User: How does a small helical binder grip a surface where acidic side chains lie among hydrophobic ones? Covering nonpolar groups is favorable, but taking water from a carboxylate is costly unless it gains a partner. My target is a PA14 domain-containing protein from Sulfitobacter.

Target sequence: MKFTSTLIALAFAVPAWAEPLTLTPADPQPDAGDLTPGLAVAYAYPKSPKTLEDAADALKKSRPGPAIKGMSYDTPEGELVMTSRKGTKVAASITGFLRFDAAGTFTVDVISNDGVQTFLGGQEIAFYDGVHACEPAGEQEVIVPEAGWYAIETTYFQRKGSACLMMDWNVSGEMGLVPDEAFAHTE

Starting minibinder, 63 residues: QSEEERRAEAEALMERFLKAIAAGLLSPEEIREILEIMKPLVPPPMMRKFRMRVRLAQRRLQR

The two are predicted to dock like this:
């Protein structure tokens, strides 16, 4: 009899063109005086990460690293992955907040090399498991009920070569990179 | 021409277009024009992924 890991993965699969996902604002909203630019990150360095499950297992023993500027990393081969200590074989648990300046229905898309899972305002907005090139996880429509901060949580890994972790949105009318200034975290 | 053949031709054209962008052979205006021409020729999910790939290629050239 095989174990239950496949049943959990099914609960998180949402097609990129499915119904819009209604986000829940952070509650309480973080106080402006407690916010620091960028996103908090914890790293682990598994020997051969090939899946988000591998990353999650390694991250059980993660250690805090320097905050990352946002979700705007497009890293050539040979350079360090984000603020980590290595250029390959990196797992990251990334947390903080994303600001929407207005209510509305918007599109978001997370682009990664390698695997990524992102929750925004309590909703899984991206899931792209496995080893792959720098590719979009898929566009996801979100309903932002009010201006403010929304919790964002990302599990990420990279195995070898180049790396990327970016997020695009269309809050200004066209899809483009979420500016680093839209991200914050509490220490 | 079958639906499958039309999609394969569109995908091949998209890959050639992405290679030309990566090589810096197209102006921003030429890229916009090609995207408008491609839009009615492919299914919307395919077009959305293609636009993202084009944005990534342009972003990389501007570094």
């Amino acid at each position: 009899m095989k174990f239950t890991s496949t049943l959990i993965a099914l609960a998180f699969a949402v097609p990129a063109w499915a119904e819009p996902l209604t986000l829940t604002p952070a509650d309480p909203q973080p106080d402006a005086g407690d916010l620091t630019p960028g996103l908090a990150v914890a790293y682990a360095y598994p020997k051969s990460p090939k899946t988000l499950e591998d990353a999650a297992d390694a991250l059980k023993k993660s250690r805090p690293g320097p905050a990352i500027k946002g979700m705007s990393y497009d890293t050539p081969e040979g350079e360090l992955v984000m603020t980590s200590r290595k250029g390959t074989k990196v797992a990251a648990s990334i947390t903080g907040f994303l600001r929407f300046d207005a209510a509305g229905t918007f599109t978001v898309d997370v682009i990664s090399n390698d695997g990524v899972q992102t929750f925004l305002g309590g909703q899984e907005i991206a899931f792209y498991d496995g080893v792959h090139a720098c590719e979009p996880a898929g566009e996801q429509e979100v309903i932002v009920p009010e201006a403010g901060w929304y919790a964002i949580e990302t599990t990420y890994f990279q195995r070898k070569g180049s790396a990327c972790l970016m997020m695009d949105w269309n809050v200004s009318g066209e899809m483009g990179l979420v500016p680093d200034e839209a991200f914050a975290h509490t220490e | 021409q079958s639906e499958e053949e039309r999609r394969a031709e569109a995908e091949a054209l998209m890959e050639r277009f992405l290679k030309a962008i990566a090589a810096g052979l197209l102006s921003p205006e030429e890229i916009r024009e090609i995207l408008e021409i491609m839009k009615p020729l492919v299914p919307p999910p395919m077009m959305r992924k293609f636009r993202m790939r084009v944005r990534l290629a342009q972003r990389r050239l501007q570094r």

Model: Nothing here is measured; structures and effects on binding alike are computed predictions. The target's strands present Ile111 and Met166 along with acidic Asp74, Asp109 and Asp168. Its loops add Cys134, Glu135, Pro136, Glu139, Met175 and Leu177. The binder meets this surface with helix 3.

User: Each step is compared with the baseline, the best design so far. Binder Met52 rests against target Ile111 and Pro136, while binder Arg60 touches target Cys134 and forms a salt bridge with Asp74. Would M52Q with R60K make a stronger or a weaker candidate?

Model: Weaker, the prediction suggests. The variant has no reliable placement on the target. Glutamine puts a polar amide against nonpolar groups, and lysine changes the geometry of the charge pair, so either mutation could be responsible.

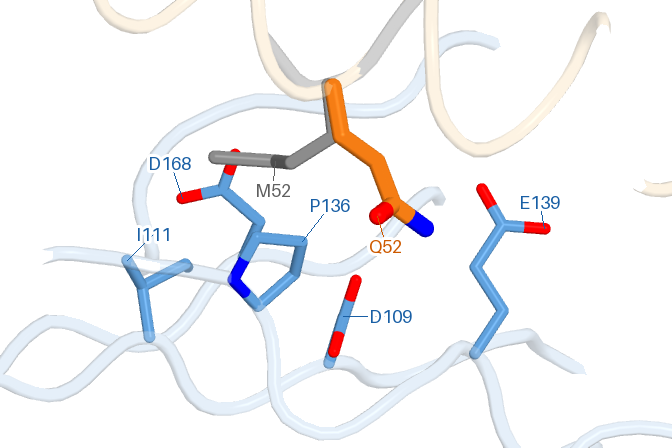
M52Q overlaid on the baseline pose, with the old side chain gray, the new one orange and target residues, including Ile111 and Pro136, blue. In every panel, a dashed line is a polar contact in that particular model; the discussion ignores those that don't recur across predictions.

User: Binder Ala22, in helix 1, has no lasting contact with the target. Does A22N push affinity up or down?

Model: Down, as modelled, and the bound arrangement becomes uncertain. Contacts don't explain this result.

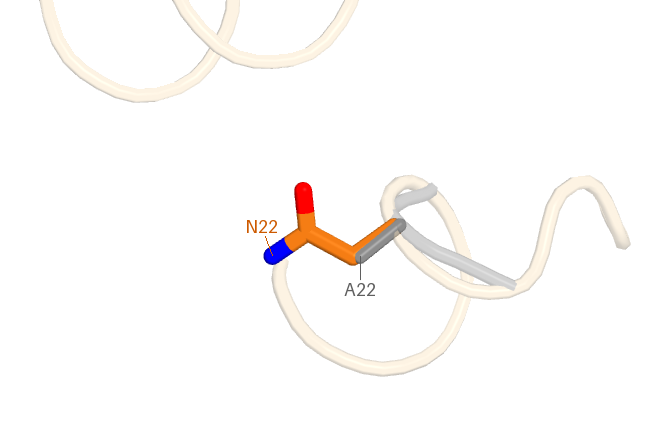
A22N overlaid on the baseline pose, with no target residue near enough to draw.

User: Suppose the baseline acquires R60K alone, at the arginine that meets target Asp74 and Cys134. Which way would binding move?

Model: Downward, by prediction, with no dependable binding position. Positive charge alone seems insufficient here. Arginine reaches farther than lysine, and its flat guanidinium group can offer a carboxylate paired hydrogen bonds.

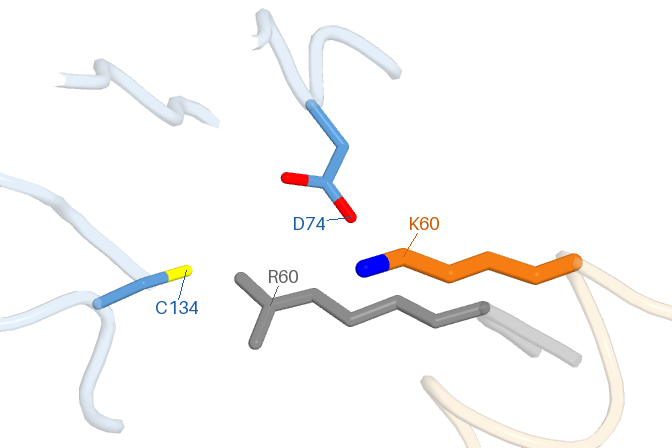
R60K beside target Asp74 and Cys134.

User: Binder Arg48 grazes target Glu139, and binder Arg59 forms a salt bridge with target Asp168 while leaning on Leu177. What happens to binding with R48N and R59H together?

Model: It is predicted to go down, and no clear complex emerges. Both mutations remove positive charge near a target acid, but this step cannot separate their effects.

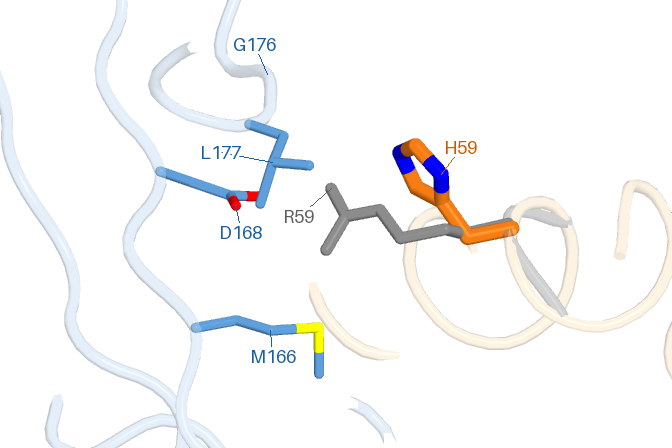
R59H overlaid on the baseline pose, near target Met166, Asp168 and Leu177.

User: Any binding penalty from R59H by itself, replacing only the partner of target Asp168 and Leu177?

Model: Yes, a predicted penalty, and the placement is again unreliable. Histidine is shorter than arginine and mostly neutral, so it probably cannot sustain the salt bridge.

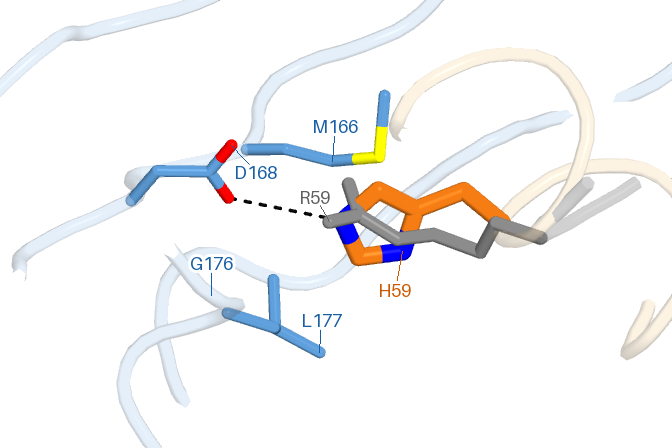
R59H among target Met166, Asp168, Gly176 and Leu177.

User: Would R59L, putting leucine by the same target Asp168 and Leu177, be a stronger or a weaker candidate?

Model: Weaker, according to the model, which cannot place it with confidence. Leucine might suit target Leu177, but it offers nothing to the charge on Asp168.

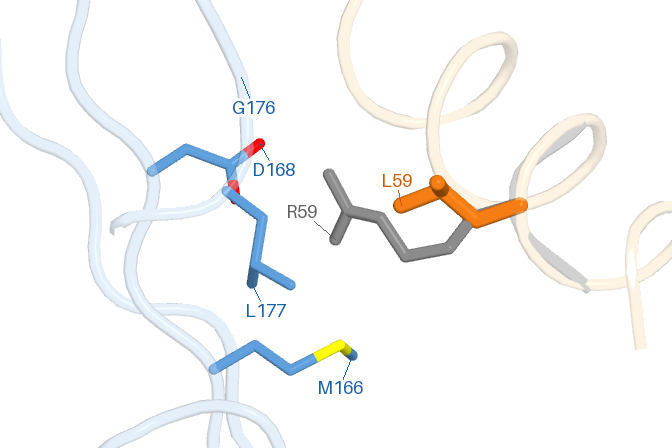
R59L overlaid on the baseline pose, near target Met166, Asp168 and Leu177.

User: Binder Arg55 also forms a salt bridge with target Asp168, and lies against Met175. I'd welcome your opinion on whether R55L pushes affinity up or down.

Model: Down is the prediction, with no trustworthy contacts to inspect. Arginine combines a hydrocarbon stem with a charged tip, and leucine can presumably stand in only for the stem.

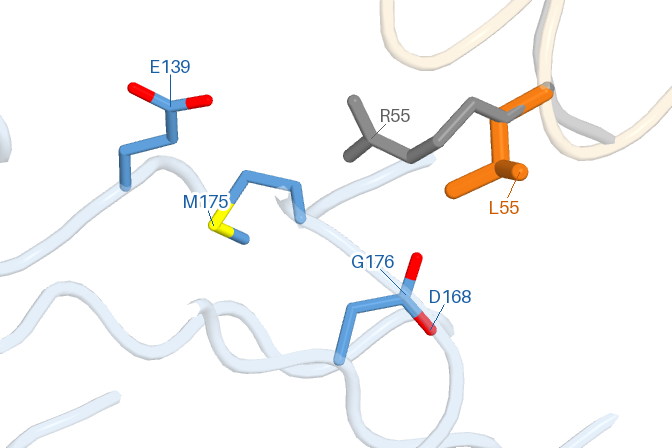
R55L overlaid on the baseline pose, near target Glu139, Asp168 and Met175.

User: If the baseline acquires R59Y, placing a ring where arginine meets target Asp168 and Leu177, which direction would binding move?

Model: Downward, most likely, and the computed complex is poorly defined. Tyrosine can pack and donate a hydrogen bond, but like histidine and leucine it lacks a dependable positive charge, which may be their shared problem.

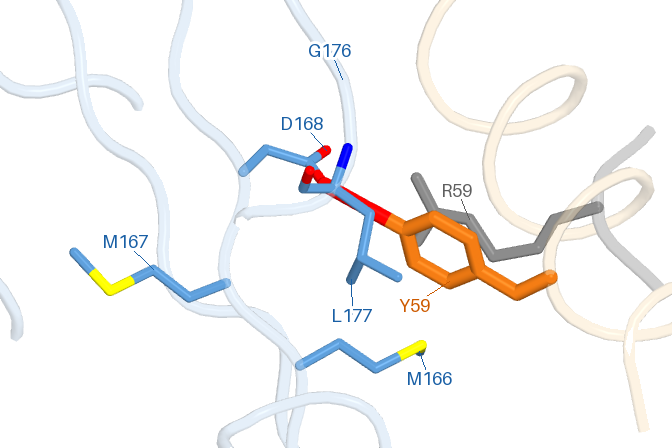
R59Y with target Met166, Asp168 and Leu177 nearby.

User: What happens to binding with R55M, at the arginine contacting target Asp168 and Met175?

Model: It is expected to fall, with no convincing bound position. Methionine mimics arginine's flexible stem better than leucine does, yet both lose ground, which points to the missing salt bridge. The starting design remains the baseline.

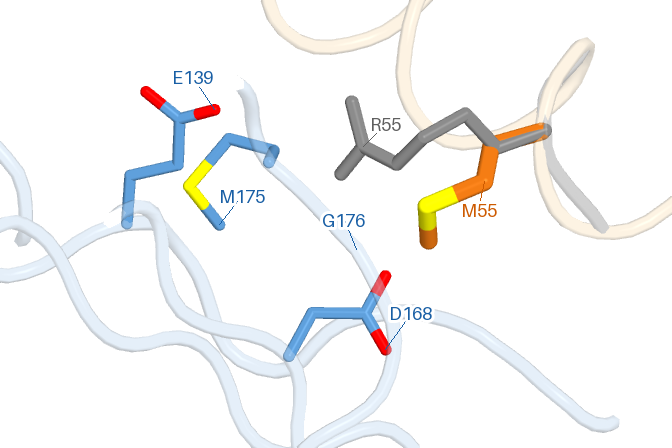
R55M overlaid on the baseline pose, near target Glu139, Asp168 and Met175.

User: Any binding penalty from M52A, which trims the methionine lying on target Ile111 and Pro136?

Model: None; it's a large predicted bonus, and M52A joins the baseline. Binder Ala52 still touches target Pro136 but no longer reaches Ile111. A small, helix-favoring side chain may let helix 3 sit more comfortably than bulky methionine allows, even though a contact is given up.

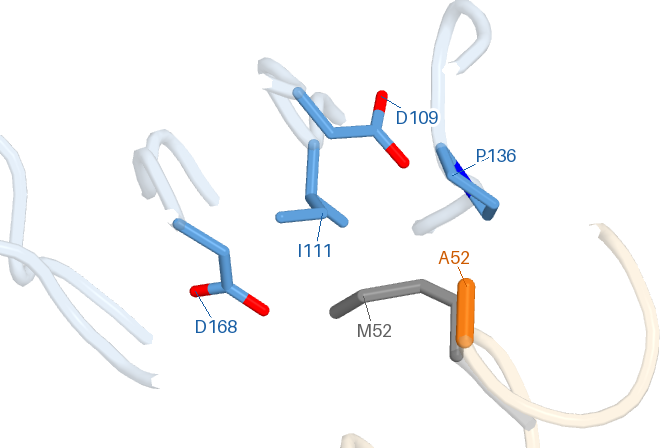
M52A among target Asp109, Ile111, Pro136 and Asp168.

User: In this baseline, binder Leu56 sits against target Cys134 and Met166, and binder Ala22 still has no steady partner. Would A22N with L56V be a stronger or a weaker candidate?

Model: Stronger, by prediction, so both are carried forward. Binder Val56 contacts target Ile111 and Met166, while binder Asn22 stays out of the interface. Binder Lys49 gains packing against target Glu135 and Pro136 and a salt bridge to Glu135, and binder Arg60 lets go of target Cys134.

The shorter valine may fit the hydrophobic patch better. That is plausible because A22N alone is unfavorable in the starting design, but no variant isolates L56V, so the gain belongs to the pair.

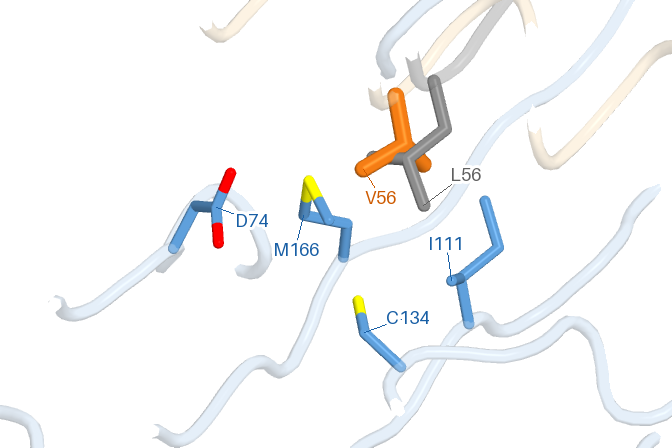
L56V among target Asp74, Ile111, Cys134 and Met166.

User: Binder Arg53, initially in a salt bridge with target Glu135, now only brushes it and Pro136. Binder Arg59 still holds target Asp168 and Leu177. Do R53M and R59P together push affinity up or down?

Model: Far down in the prediction, with no credible docking, so neither is kept. Proline removes the charge facing target Asp168 and lacks the backbone NH that a helix uses for hydrogen bonding. It is a natural suspect, though the share due to R53M is unknown.

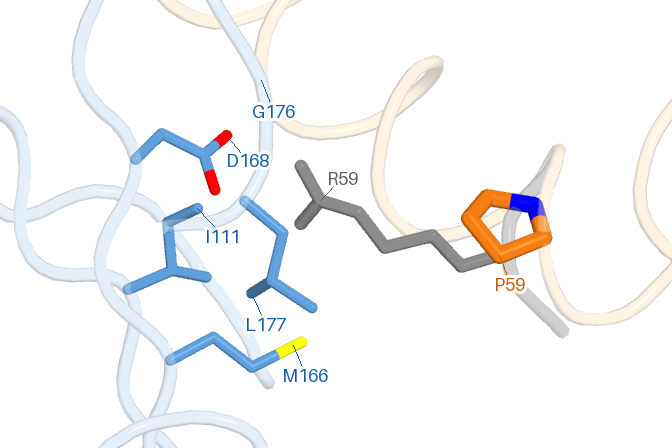
R59P overlaid on the baseline pose, near target Ile111, Met166, Asp168 and Leu177.

User: Binder Arg48 now rests against target Glu139. If the baseline acquires R48A, which way would binding move?

Model: Upward, as computed, and R48A enters the baseline. Binder Ala48 still touches target Glu139, while binder Lys49 loses its packing against target Glu135 but keeps the salt bridge. The old arginine has no salt bridge to Glu139, so alanine may preserve the useful contact with less bulk and less flexibility to restrain.

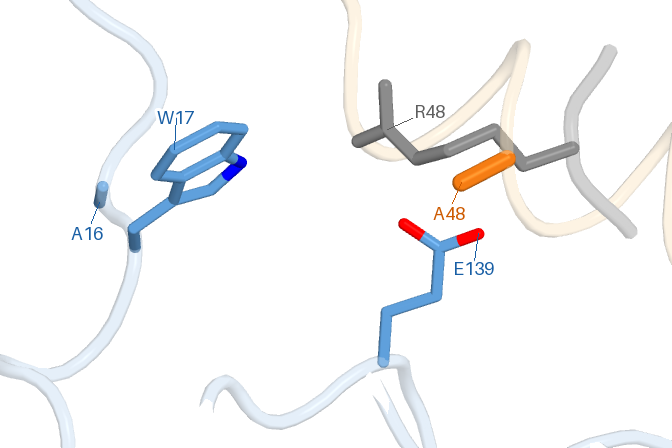
R48A beside target Ala16, Trp17 and Glu139.

User: Binder Phe50 lies in helix 3 without a persistent target contact. What happens to binding in the F50P variant?

Model: Predicted binding drops sharply and the binder's position becomes unclear, so the baseline stands. Proline probably distorts the helix that carries the interface, and losing the aromatic ring may also loosen the binder's own packing.

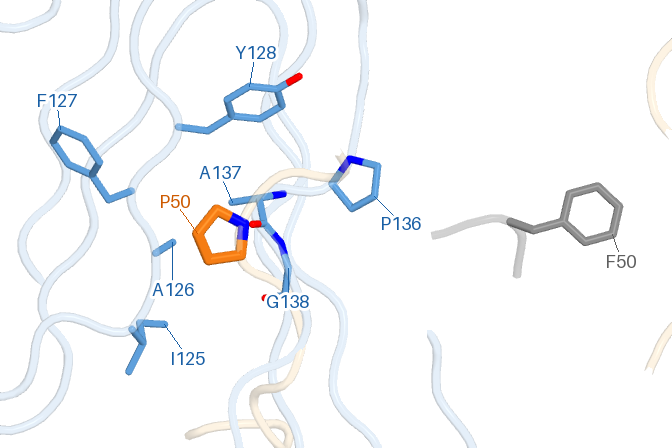
F50P overlaid on the baseline pose, with target residues including Phe127, Tyr128 and Pro136.

User: Binder Arg60 lies against target Asp74 and pairs with its charge. Any binding penalty from R60M?

Model: Yes, a large predicted penalty, so arginine stays. Binder Met60 touches target Asp74 and Cys134 without a salt bridge, and the binder shifts. Its Arg55 gains salt bridges to target Asp109 and Glu139, and its Val56 trades target Met166 for Pro136. Binder Ala48 loses target Glu139, and binder Lys49 loses target Pro136. Taken with R60K, this suggests that arginine anchors this end of the helix, and that the new contacts cannot make up for it.

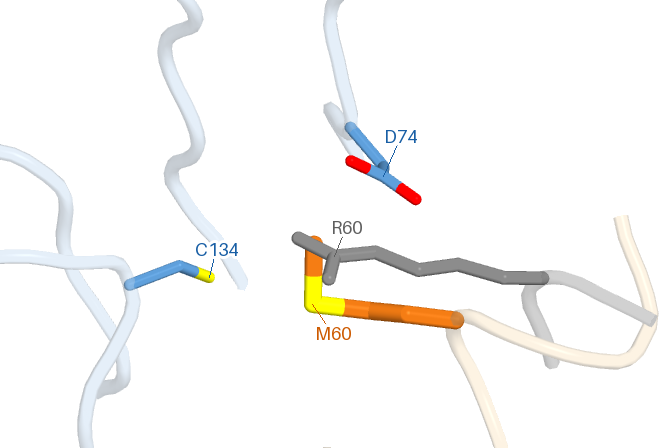
R60M beside target Asp74 and Cys134.

User: Binder Glu3, at the start of helix 1, has no regular target partner. Would E3P be a stronger or a weaker candidate?

Model: Neither; it is modelled as about equivalent, and the baseline is unchanged. Binder Pro3 makes no steady contact either. A helix's first turn does not need its backbone NH groups for helical hydrogen bonds, which may be why proline is tolerated here.

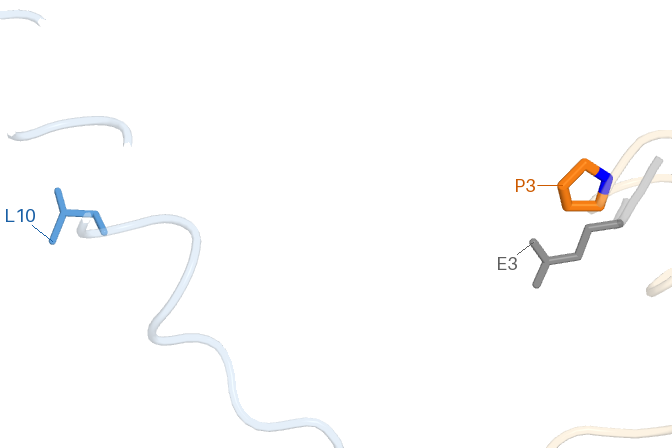
E3P with target Leu10.

User: Binder Leu25 sits in a loop, with no stable hold on the target. Does L25K push affinity up or down?

Model: Neither direction, the prediction suggests, so leucine stays. Binder Lys25 also finds no lasting partner. Added positive charge seems to do little when it meets no target acid.

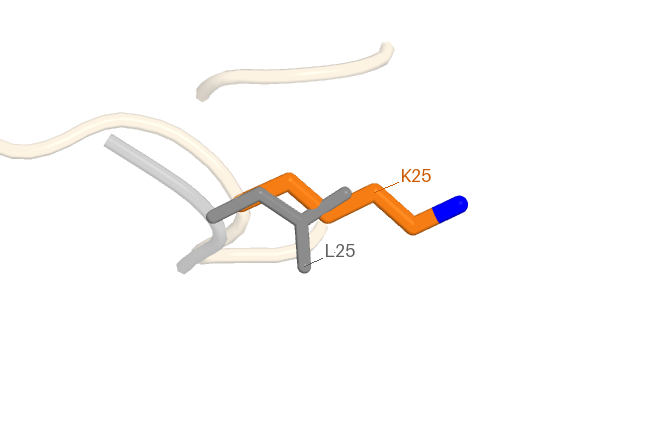
L25K, with no target residue near enough to draw.

User: Which design comes out best overall?

Model: The one carrying A22N, R48A, M52A and L56V. It is predicted to bind far better than the start, and its interface is modelled with confidence.

Its sequence: QSEEERRAEAEALMERFLKAINAGLLSPEEIREILEIMKPLVPPPMMAKFRARVRVAQRRLQR

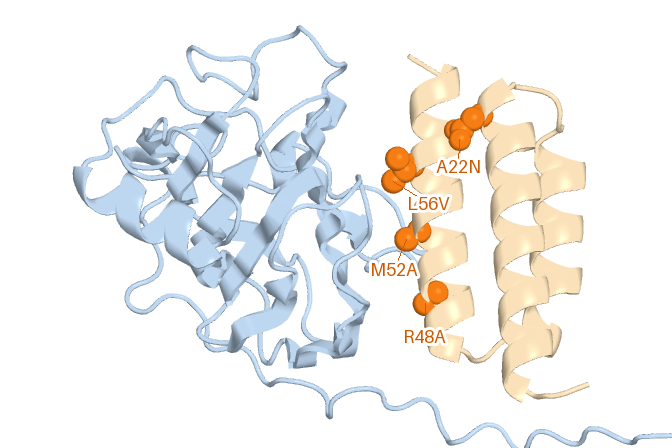
The whole final complex, with the target pale blue, the binder pale orange and side chains that differ from the start as orange spheres.

User: What does this target want from a binder?

Model: The predictions favor an intact helix 3 with long, positively charged side chains placed to meet particular acids. Binder Arg55 and Arg59 share target Asp168 while lying against Met175 and Leu177, respectively. Binder Arg60 pairs with target Asp74. Binder Arg63 engages that same aspartate through both side chain and backbone, and binder Lys49 pairs with target Glu135, although no mutation probes these two positions.

Alongside those charges, the predictions favor compact nonpolar residues: binder Ala48 against target Glu139, binder Ala52 against target Pro136 and, less certainly because it arrives with A22N, binder Val56 against target Ile111 and Met166.

They disfavor neutral replacements at binder positions 55, 59 and 60, even lysine at 60, and proline within helix 3. A nearby acid is not reason enough for arginine: at binder position 48, where it only touches the acid without forming a salt bridge, alanine is predicted to serve better.